# Fitting an antibody to the helical face of Bsl6464

The binding site on the Bsl6464 protein posed a problem of mixed chemistry. Its helices presented valine, leucine and isoleucine alongside glutamate and arginine, so a binder had to cover nonpolar surface while accommodating charges of both signs. Every structure here was predicted, and every outcome came from scoring a modelled interface rather than from measurement.

Target sequence: MLAITSHAYRPGVMTELSERTKANMDVVLEETCRQLPHGGDHDSRKFIAERLIEAAQAGHSTLGELGIVARRALAEIIAKGS

Starting antibody Fv: VH: QVQLQESGAEVMKPGASVKISCKATGYTFTDYSMEWMKQRPGGGLEYIGEIFLRSGNTYYNEKFKGKATFTADTSSNTAYMQLSSLTSEDSAVYYCARNFLGLDYWGQGTTLTVSS VL: DIELTQSPATLSVTPGDSVSLSCRASQSVSIYLHWYQQKSHEPPRLLIKYANYLVSGIPSRFSGSGSGTDFTLSINSVETEDFGMYFCGQRRSGPLTFGGGTKLEIK

Predicted structure:
Amino acid sequence: MLAITSHAYRPGVMTELSERTKANMDVVLEETCRQLPHGGDHDSRKFIAERLIEAAQAGHSTLGELGIVARRALAEIIAKGS
Amino acid sequence: QVQLQESGAEVMKPGASVKISCKATGYTFTDYSMEWMKQRPGGGLEYIGEIFLRSGNTYYNEKFKGKATFTADTSSNTAYMQLSSLTSEDSAVYYCARNFLGLDYWGQGTTLTVSS
Amino acid sequence: DIELTQSPATLSVTPGDSVSLSCRASQSVSIYLHWYQQKSHEPPRLLIKYANYLVSGIPSRFSGSGSGTDFTLSINSVETEDFGMYFCGQRRSGPLTFGGGTKLEIK
């Protein structure tokens, strides 16, 4: 299981995000990846994590906001794998 | 305006099978998982399992493997749970619930009575 | 399976009182603990998720705290609509499991 911080797209920006926002991103990543085989492979988890980082950088910080972002990223992964 | 509407109460004899439906409205059905819970008299809640509606993948609590079977019809936005080989221990209220970072919407419950 | 133990089993209070409900896990669930309210003849309703995240639309008199094995649901100034059952539930590992519940009733 990979924490959101191990997939930091821009490390300096990750240190600027609040601890609450980073915790919300971790929760959302793990809950979203439950739908993938074995909790998702590295590439799938990274893809979702990068979308969460982009959303957080754009000011989205709540569980609800980030949850929608991750679900959309998951839908892209599932559509690609079909 | 998310709503989960379950099928009506059932009275069944031991050994029969029953299929409970859960119709979803007010959201994109395949974007979420649907989970099923059992509540016996006295109030205890048990998790039966879930279906991931986009992939069709299922997970069953070990206690309910062989008892419960989940299916869904995405064209009618309806999830189903079948309970087989009914016994009096299956008498309970059964809930469907949507999972979005917690079980945020629940059906009204389906009461199943299995009389011997 | 992770066992959740709720205490007390029953709380009898007068509207306006402040109360705390306890949920203790048999092993750490980190923050993966949720609180549900269930009124008579109704399905459960999600109140608090991930230990302390108040669900949109739930009154601010509800709050959650704790992590690991010990969790608390607090209600400041109980209102008449708050009476009913309260369950904790965890999704850290194994099957989702629930506590036995705390009944909040009028004194």

Residues are numbered sequentially along each chain, not by an antibody convention, and "heavy" and "light" identify the binder's chains. Each variant was made from the best design so far, called the parent sequence, and replaced it only by scoring above it.

## 1. Heavy N99D and light Y53L

Heavy N99 lay at the edge of contact with target E31, R34 and R71, while light Y53 rested on target L63. The variant scored below the parent sequence.

It could not be placed reliably on the target, leaving its contacts unknown. Aspartate may have been repelled by target E31, or leucine may have covered target L63 less well than a ring.

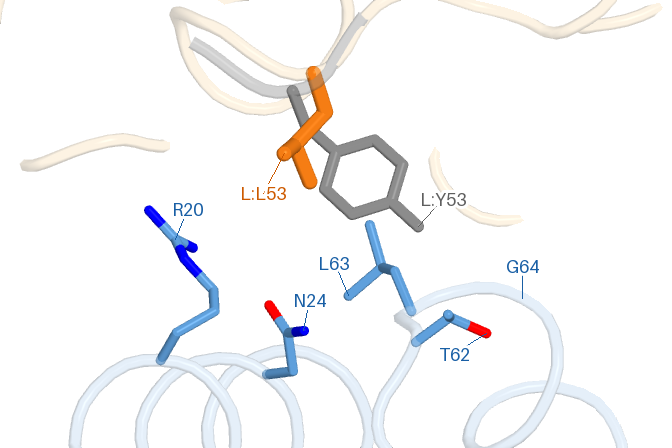
Light Y53L near target R20, N24 and L63, with the old side chain in gray, the new one in orange and target residues in blue. Throughout, dashed lines are the polar contacts of just the one model drawn; the text counts only contacts that most of the models share.

## 2. Heavy E50R and heavy N99Y

Heavy E50 formed a salt bridge with target R34, which heavy N99 also grazed. The calculation strongly disfavored this pair.

No dependable binding geometry emerged. Reversing the charge probably set arginine against arginine, and tyrosine may have crowded the space beside target E31.

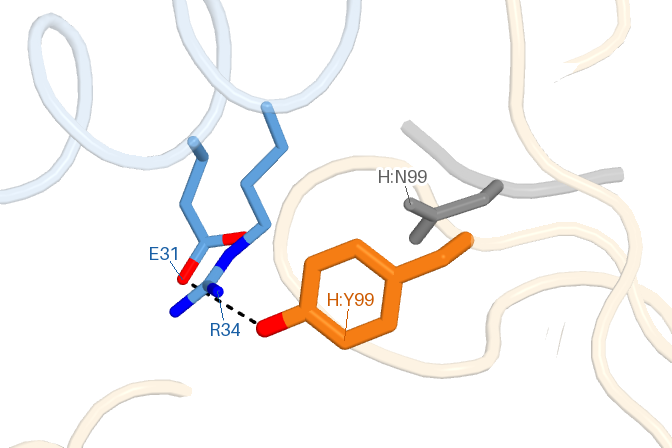
Heavy N99Y beside target E31 and R34.

## 3. Heavy F52G and heavy F100V

Heavy F52 lay against target R34 and Q35, and heavy F100 against target G67 and R71. This variant scored far below the parent sequence.

Its placement was uncertain, but both substitutions removed broad nonpolar surfaces. Glycine leaves a shallow hollow on a helix, and a short valine may have been unable to reach the one at target G67.

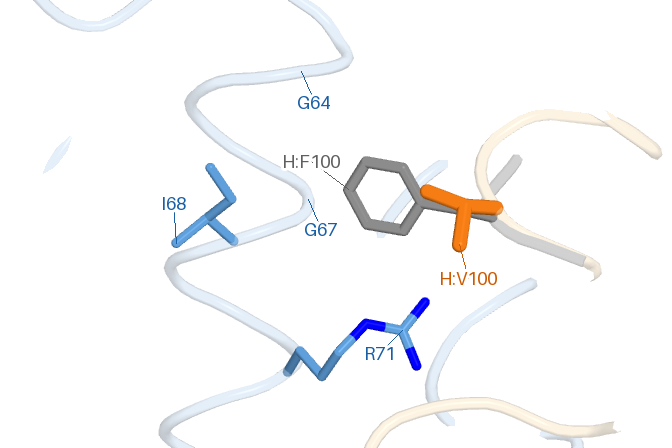
Heavy F100V, superimposed on the parent pose, with target G64, G67, I68 and R71.

## 4. Heavy F52L and light Y53F

The ring of heavy F52 covered target R34 and Q35, while that of light Y53 met target L63. Together, these substitutions were expected to reduce affinity.

The model did not settle on a pose. Both new residues were hydrophobic, so the cost may have come from losing the flat shape of heavy F52 or the hydroxyl of light Y53.

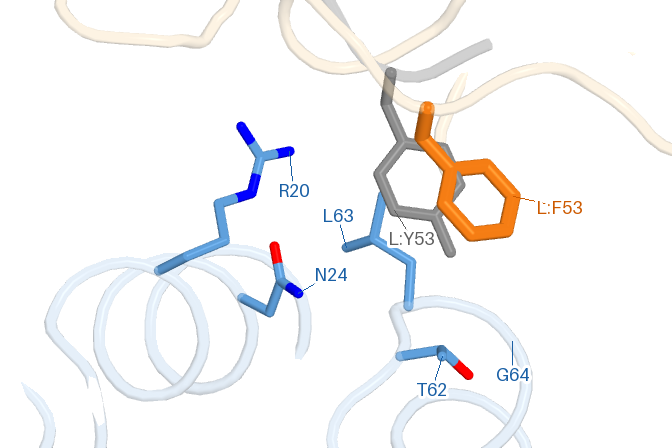
Light Y53F near target R20, N24 and L63.

## 5. Heavy Y32F and light Y50R

Heavy Y32 leaned on target R71, and light Y50 spanned target V27, E31 and L63. The result fell far below the parent sequence.

No trustworthy contacts could be assigned. Although arginine could in principle pair with target E31, burying its charge beside valine and leucine may have been costly. The missing heavy-chain hydroxyl could also have mattered.

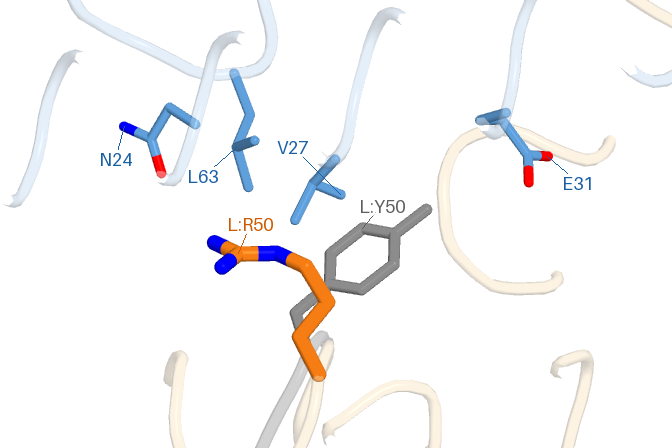
Light Y50R with target N24, V27, E31 and L63.

## 6. Heavy F52Y and light Y50F

A hydroxyl was added to heavy F52, which touched target R34 and Q35, and removed from light Y50, which touched target V27, E31 and L63. The combination was disfavored by the calculation.

Its pose remained unresolved. Both rings were preserved, suggesting that a hydroxyl mattered, but this pair could not show which.

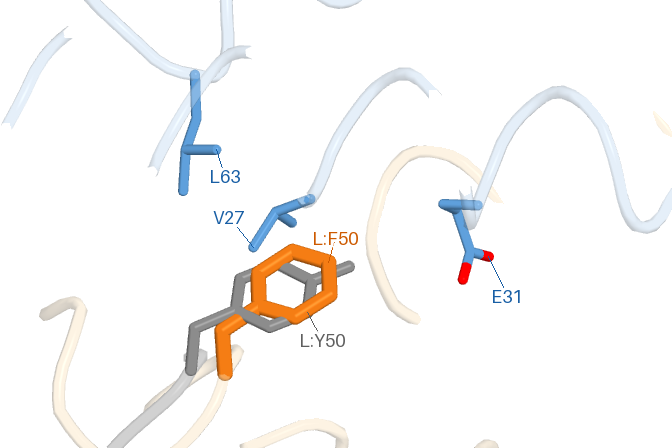
Light Y50F with target V27, E31 and L63.

## 7. Heavy R54L and light G94K

Heavy R54 lay across target A75 and I78, whereas light G94 had no consistent contact. The variant scored about level with the parent sequence, which was retained.

Leucine touched the same residues as arginine had, and lysine found no steady partner. Elsewhere, target R34 lost its salt bridge to heavy E50 and its packing against light R91. Those losses may have offset any benefit from matching leucine to a nonpolar patch.

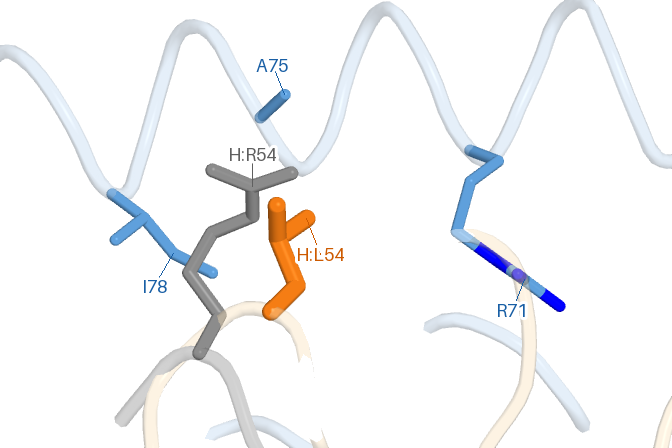
Heavy R54L near target R71, A75 and I78.

## 8. Heavy E50D and heavy F100L

Heavy E50 paired with the charge of target R34, and heavy F100 covered target G67 and R71. These substitutions were expected to reduce affinity sharply.

The predicted arrangement was too uncertain to interpret. Aspartate kept the charge but shortened the reach, while leucine kept the hydrophobicity but lost the ring, so geometry probably mattered at one position or both.

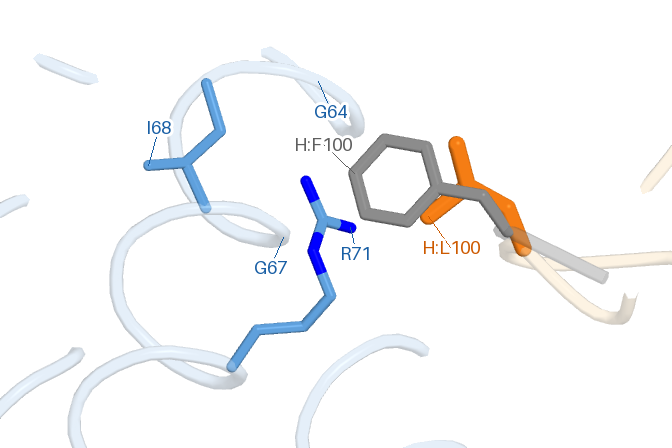
Heavy F100L with target G64, G67, I68 and R71.

## 9. Light Y50H and light N52I

Light Y50 sat against target V27, E31 and L63, while light N52 only brushed target R20. The pair scored far below the parent sequence.

No reliable complex was obtained. The smaller, more polar histidine may have covered the nonpolar patch poorly, and isoleucine offered no side-chain hydrogen bond to target R20.

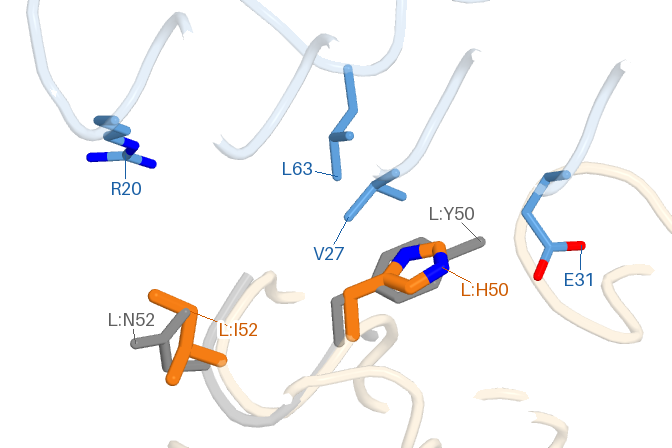
Light Y50H and N52I with target R20, V27, E31 and L63.

## 10. Heavy F52W and heavy F100I

Heavy F52 contacted target R34 and Q35, and heavy F100 contacted target G67 and R71. This variant was strongly disfavored by the calculation.

Its binding mode could not be established. Tryptophan may have been too bulky, or branched isoleucine may have fitted the helix less closely than a flat ring.

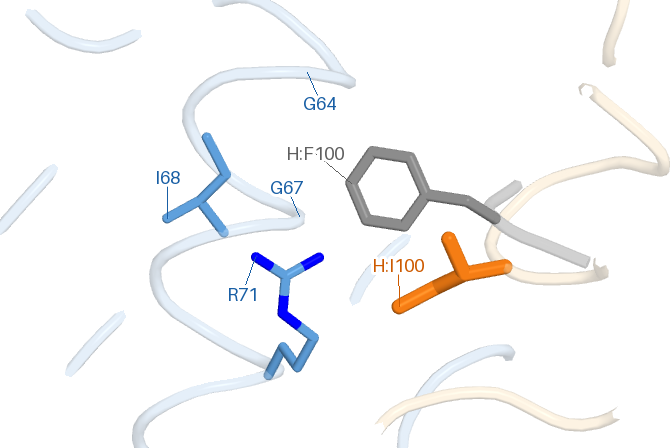
Heavy F100I with target G64, G67, I68 and R71.

## 11. Light Y32N and light R91W

Light Y32 skimmed target V27, E30 and E31. Light R91 pressed against target R34, bringing positive charges together. The variant scored above the parent sequence and replaced it.

Light W91 kept the packing against target R34 without the charge, and light N32 just reached target V27. Target E31 gained a hydrogen bond from heavy N99 and contact with heavy F100, but lost light Y50. Light I31 reached target R20, while heavy R54 left target A75. Relief of repulsion or extra room around target E31 could have explained the gain.

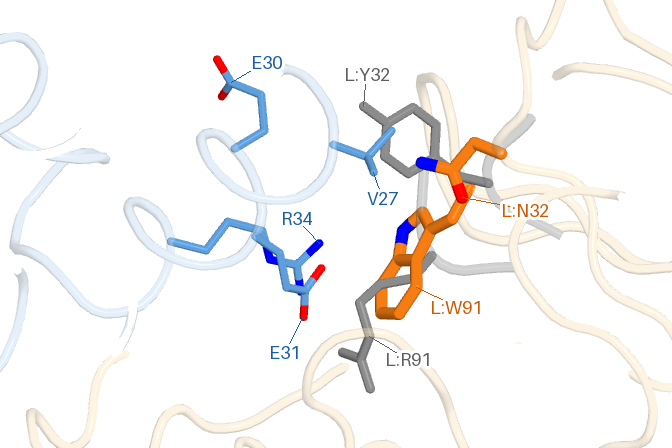
Light R91W and Y32N with target V27, E30, E31 and R34.

## 12. Heavy R54L and light W91R

Heavy R54 now rested on target I78, and light W91 on target R34. The substitutions were expected to enhance affinity, and both were carried forward.

Heavy L54 covered target L74, A75 and I78, a plausible hydrophobic match. Light R91 again lay against target R34, which gained a salt bridge to heavy E35. Heavy D31 packed against target R71, and heavy N57 hydrogen-bonded to the backbone of target Q35, although light I31 and K49 lost contacts.

Because arginine had returned, charge relief was evidently not essential. Only light Y32N and heavy R54L now differed from the start, and the level result of variant 7 suggested that any benefit from leucine depended on its companions.

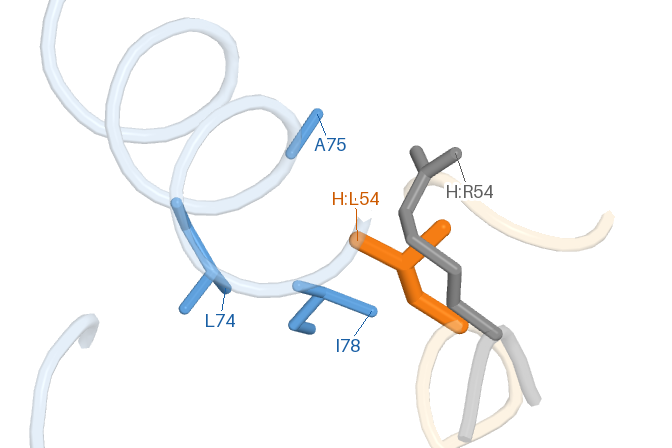
Heavy R54L with target L74, A75 and I78, the earlier binder superimposed on the variant's pose.

## 13. Heavy F100S and heavy L101N

Heavy F100 touched target E31, G67 and R71. Heavy L101 lay against target V28 and E31, with a backbone hydrogen bond to the latter. The calculation placed this variant far below the parent sequence.

It yielded no dependable pose. Putting small polar residues at both positions probably stripped the hydrophobic center from the interface.

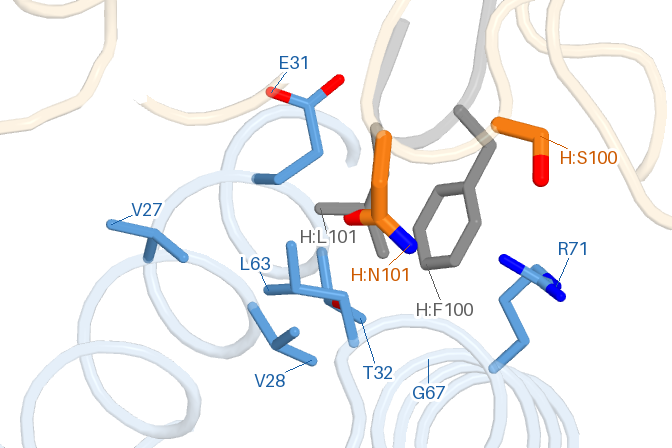
Heavy L101N and F100S with target V28, E31, G67 and R71.

## 14. Heavy F52Y and heavy N57D

Heavy F52 covered target R34 and Q35, and heavy N57 hydrogen-bonded to the backbone of target Q35. Favored by the calculation, this variant became the parent sequence.

Tyrosine preserved the ring's contacts, while heavy D57 bonded to the backbone of target H38. Heavy S55, L54 and F100 gained contacts with target P37, Q35 and T32, respectively. Heavy L54 left target A75, and heavy E35 and E50 lost their salt bridges to target R34.

Aspartate is a good acceptor for backbone amides, so closer engagement of the target loop may have outweighed those losses. Neither substitution was tested alone.

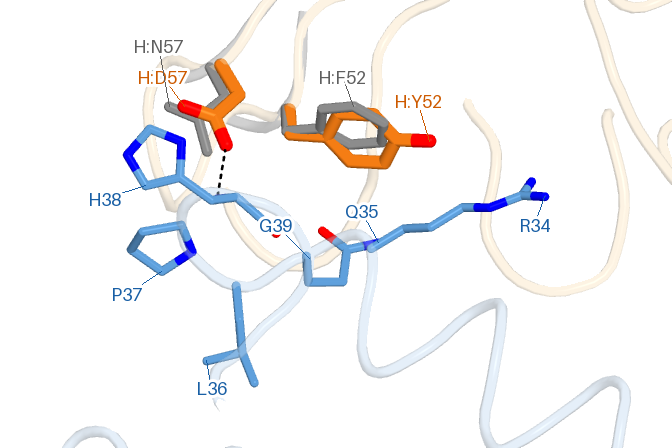
Heavy N57D and F52Y with target R34, Q35, P37 and H38, the earlier binder superimposed on the variant's pose.

## 15. Heavy L101W and light Y50F

Heavy L101 touched target V28 and E31. Light Y50 covered target V27 and L63 and made a backbone hydrogen bond to target R20. The pair was expected to reduce affinity greatly.

Tryptophan kept leucine's contacts and reached target G67. Phenylalanine touched target V27, E31 and L63 but lacked the bond to target R20. Meanwhile, heavy D31 lost its salt bridge, backbone hydrogen bond and packing with target R71. The larger ring may have shifted the heavy chain, although light Y50F, shared with variant 6, was also suspect.

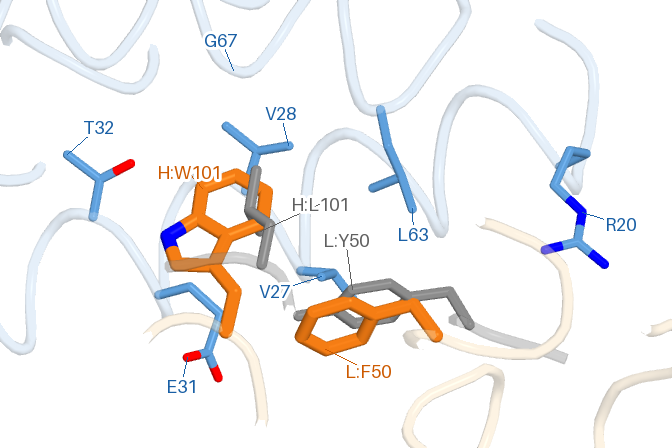
Heavy L101W and light Y50F with target R20, V27, V28, E31, L63 and G67.

## 16. Heavy Y52P and light I31V

Heavy Y52 lay against target R34 and Q35, and light I31 against target R20, A23 and V27. This variant scored far below the parent sequence.

Proline only grazed tyrosine's former partners, and valine retained just target R20. Heavy D31 also lost packing with target R71. The heavy E50 salt bridge to target R34 returned, heavy L101 reached target L63, and light Y53 met target R20, but these gains apparently could not offset the lost coverage. Proline may also have distorted its loop.

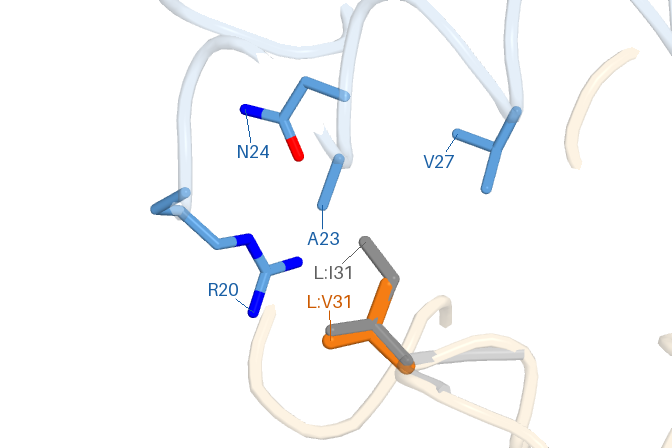
Light I31V with target R20, A23, N24 and V27.

## What the predictions favored

Variant 14 was the best design, scoring far above the start and carrying heavy F52Y, R54L and N57D with light Y32N.

Final sequence: VH: QVQLQESGAEVMKPGASVKISCKATGYTFTDYSMEWMKQRPGGGLEYIGEIYLLSGDTYYNEKFKGKATFTADTSSNTAYMQLSSLTSEDSAVYYCARNFLGLDYWGQGTTLTVSS VL: DIELTQSPATLSVTPGDSVSLSCRASQSVSINLHWYQQKSHEPPRLLIKYANYLVSGIPSRFSGSGSGTDFTLSINSVETEDFGMYFCGQRRSGPLTFGGGTKLEIK

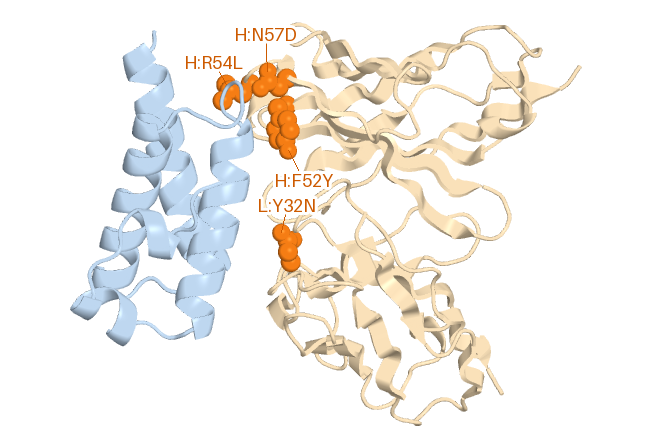
The final complex, with the target in pale blue, the binder in pale orange and side chains differing from the start as orange spheres.

The predictions favored a closely fitted hydrophobic center: phenylalanine at heavy 100 against target E31, T32 and R71, and leucine at heavy 101 against target V28. Around it, they favored tyrosines at light 50 and 53 over target L63, phenylalanine or tyrosine at heavy 52 over target R34 and Q35, leucine at heavy 54 beside target L74 and I78, and isoleucine at light 31 next to a compact asparagine at light 32.

Polar partners completed the preferred interface. Heavy D31 paired with target R71, heavy N99 and light R91 with target E31, light N52 with target R20, and heavy D57 with the backbone of target H38. Salt bridges to target R34 were not required, although both variants that replaced heavy E50 fared poorly.

Because substitutions came in pairs, individual blame remained uncertain. Overall, the calculations argued against removing the rings at heavy 52 and 100, replacing the tyrosines at light 50 and 53, or making heavy 101 polar or much larger.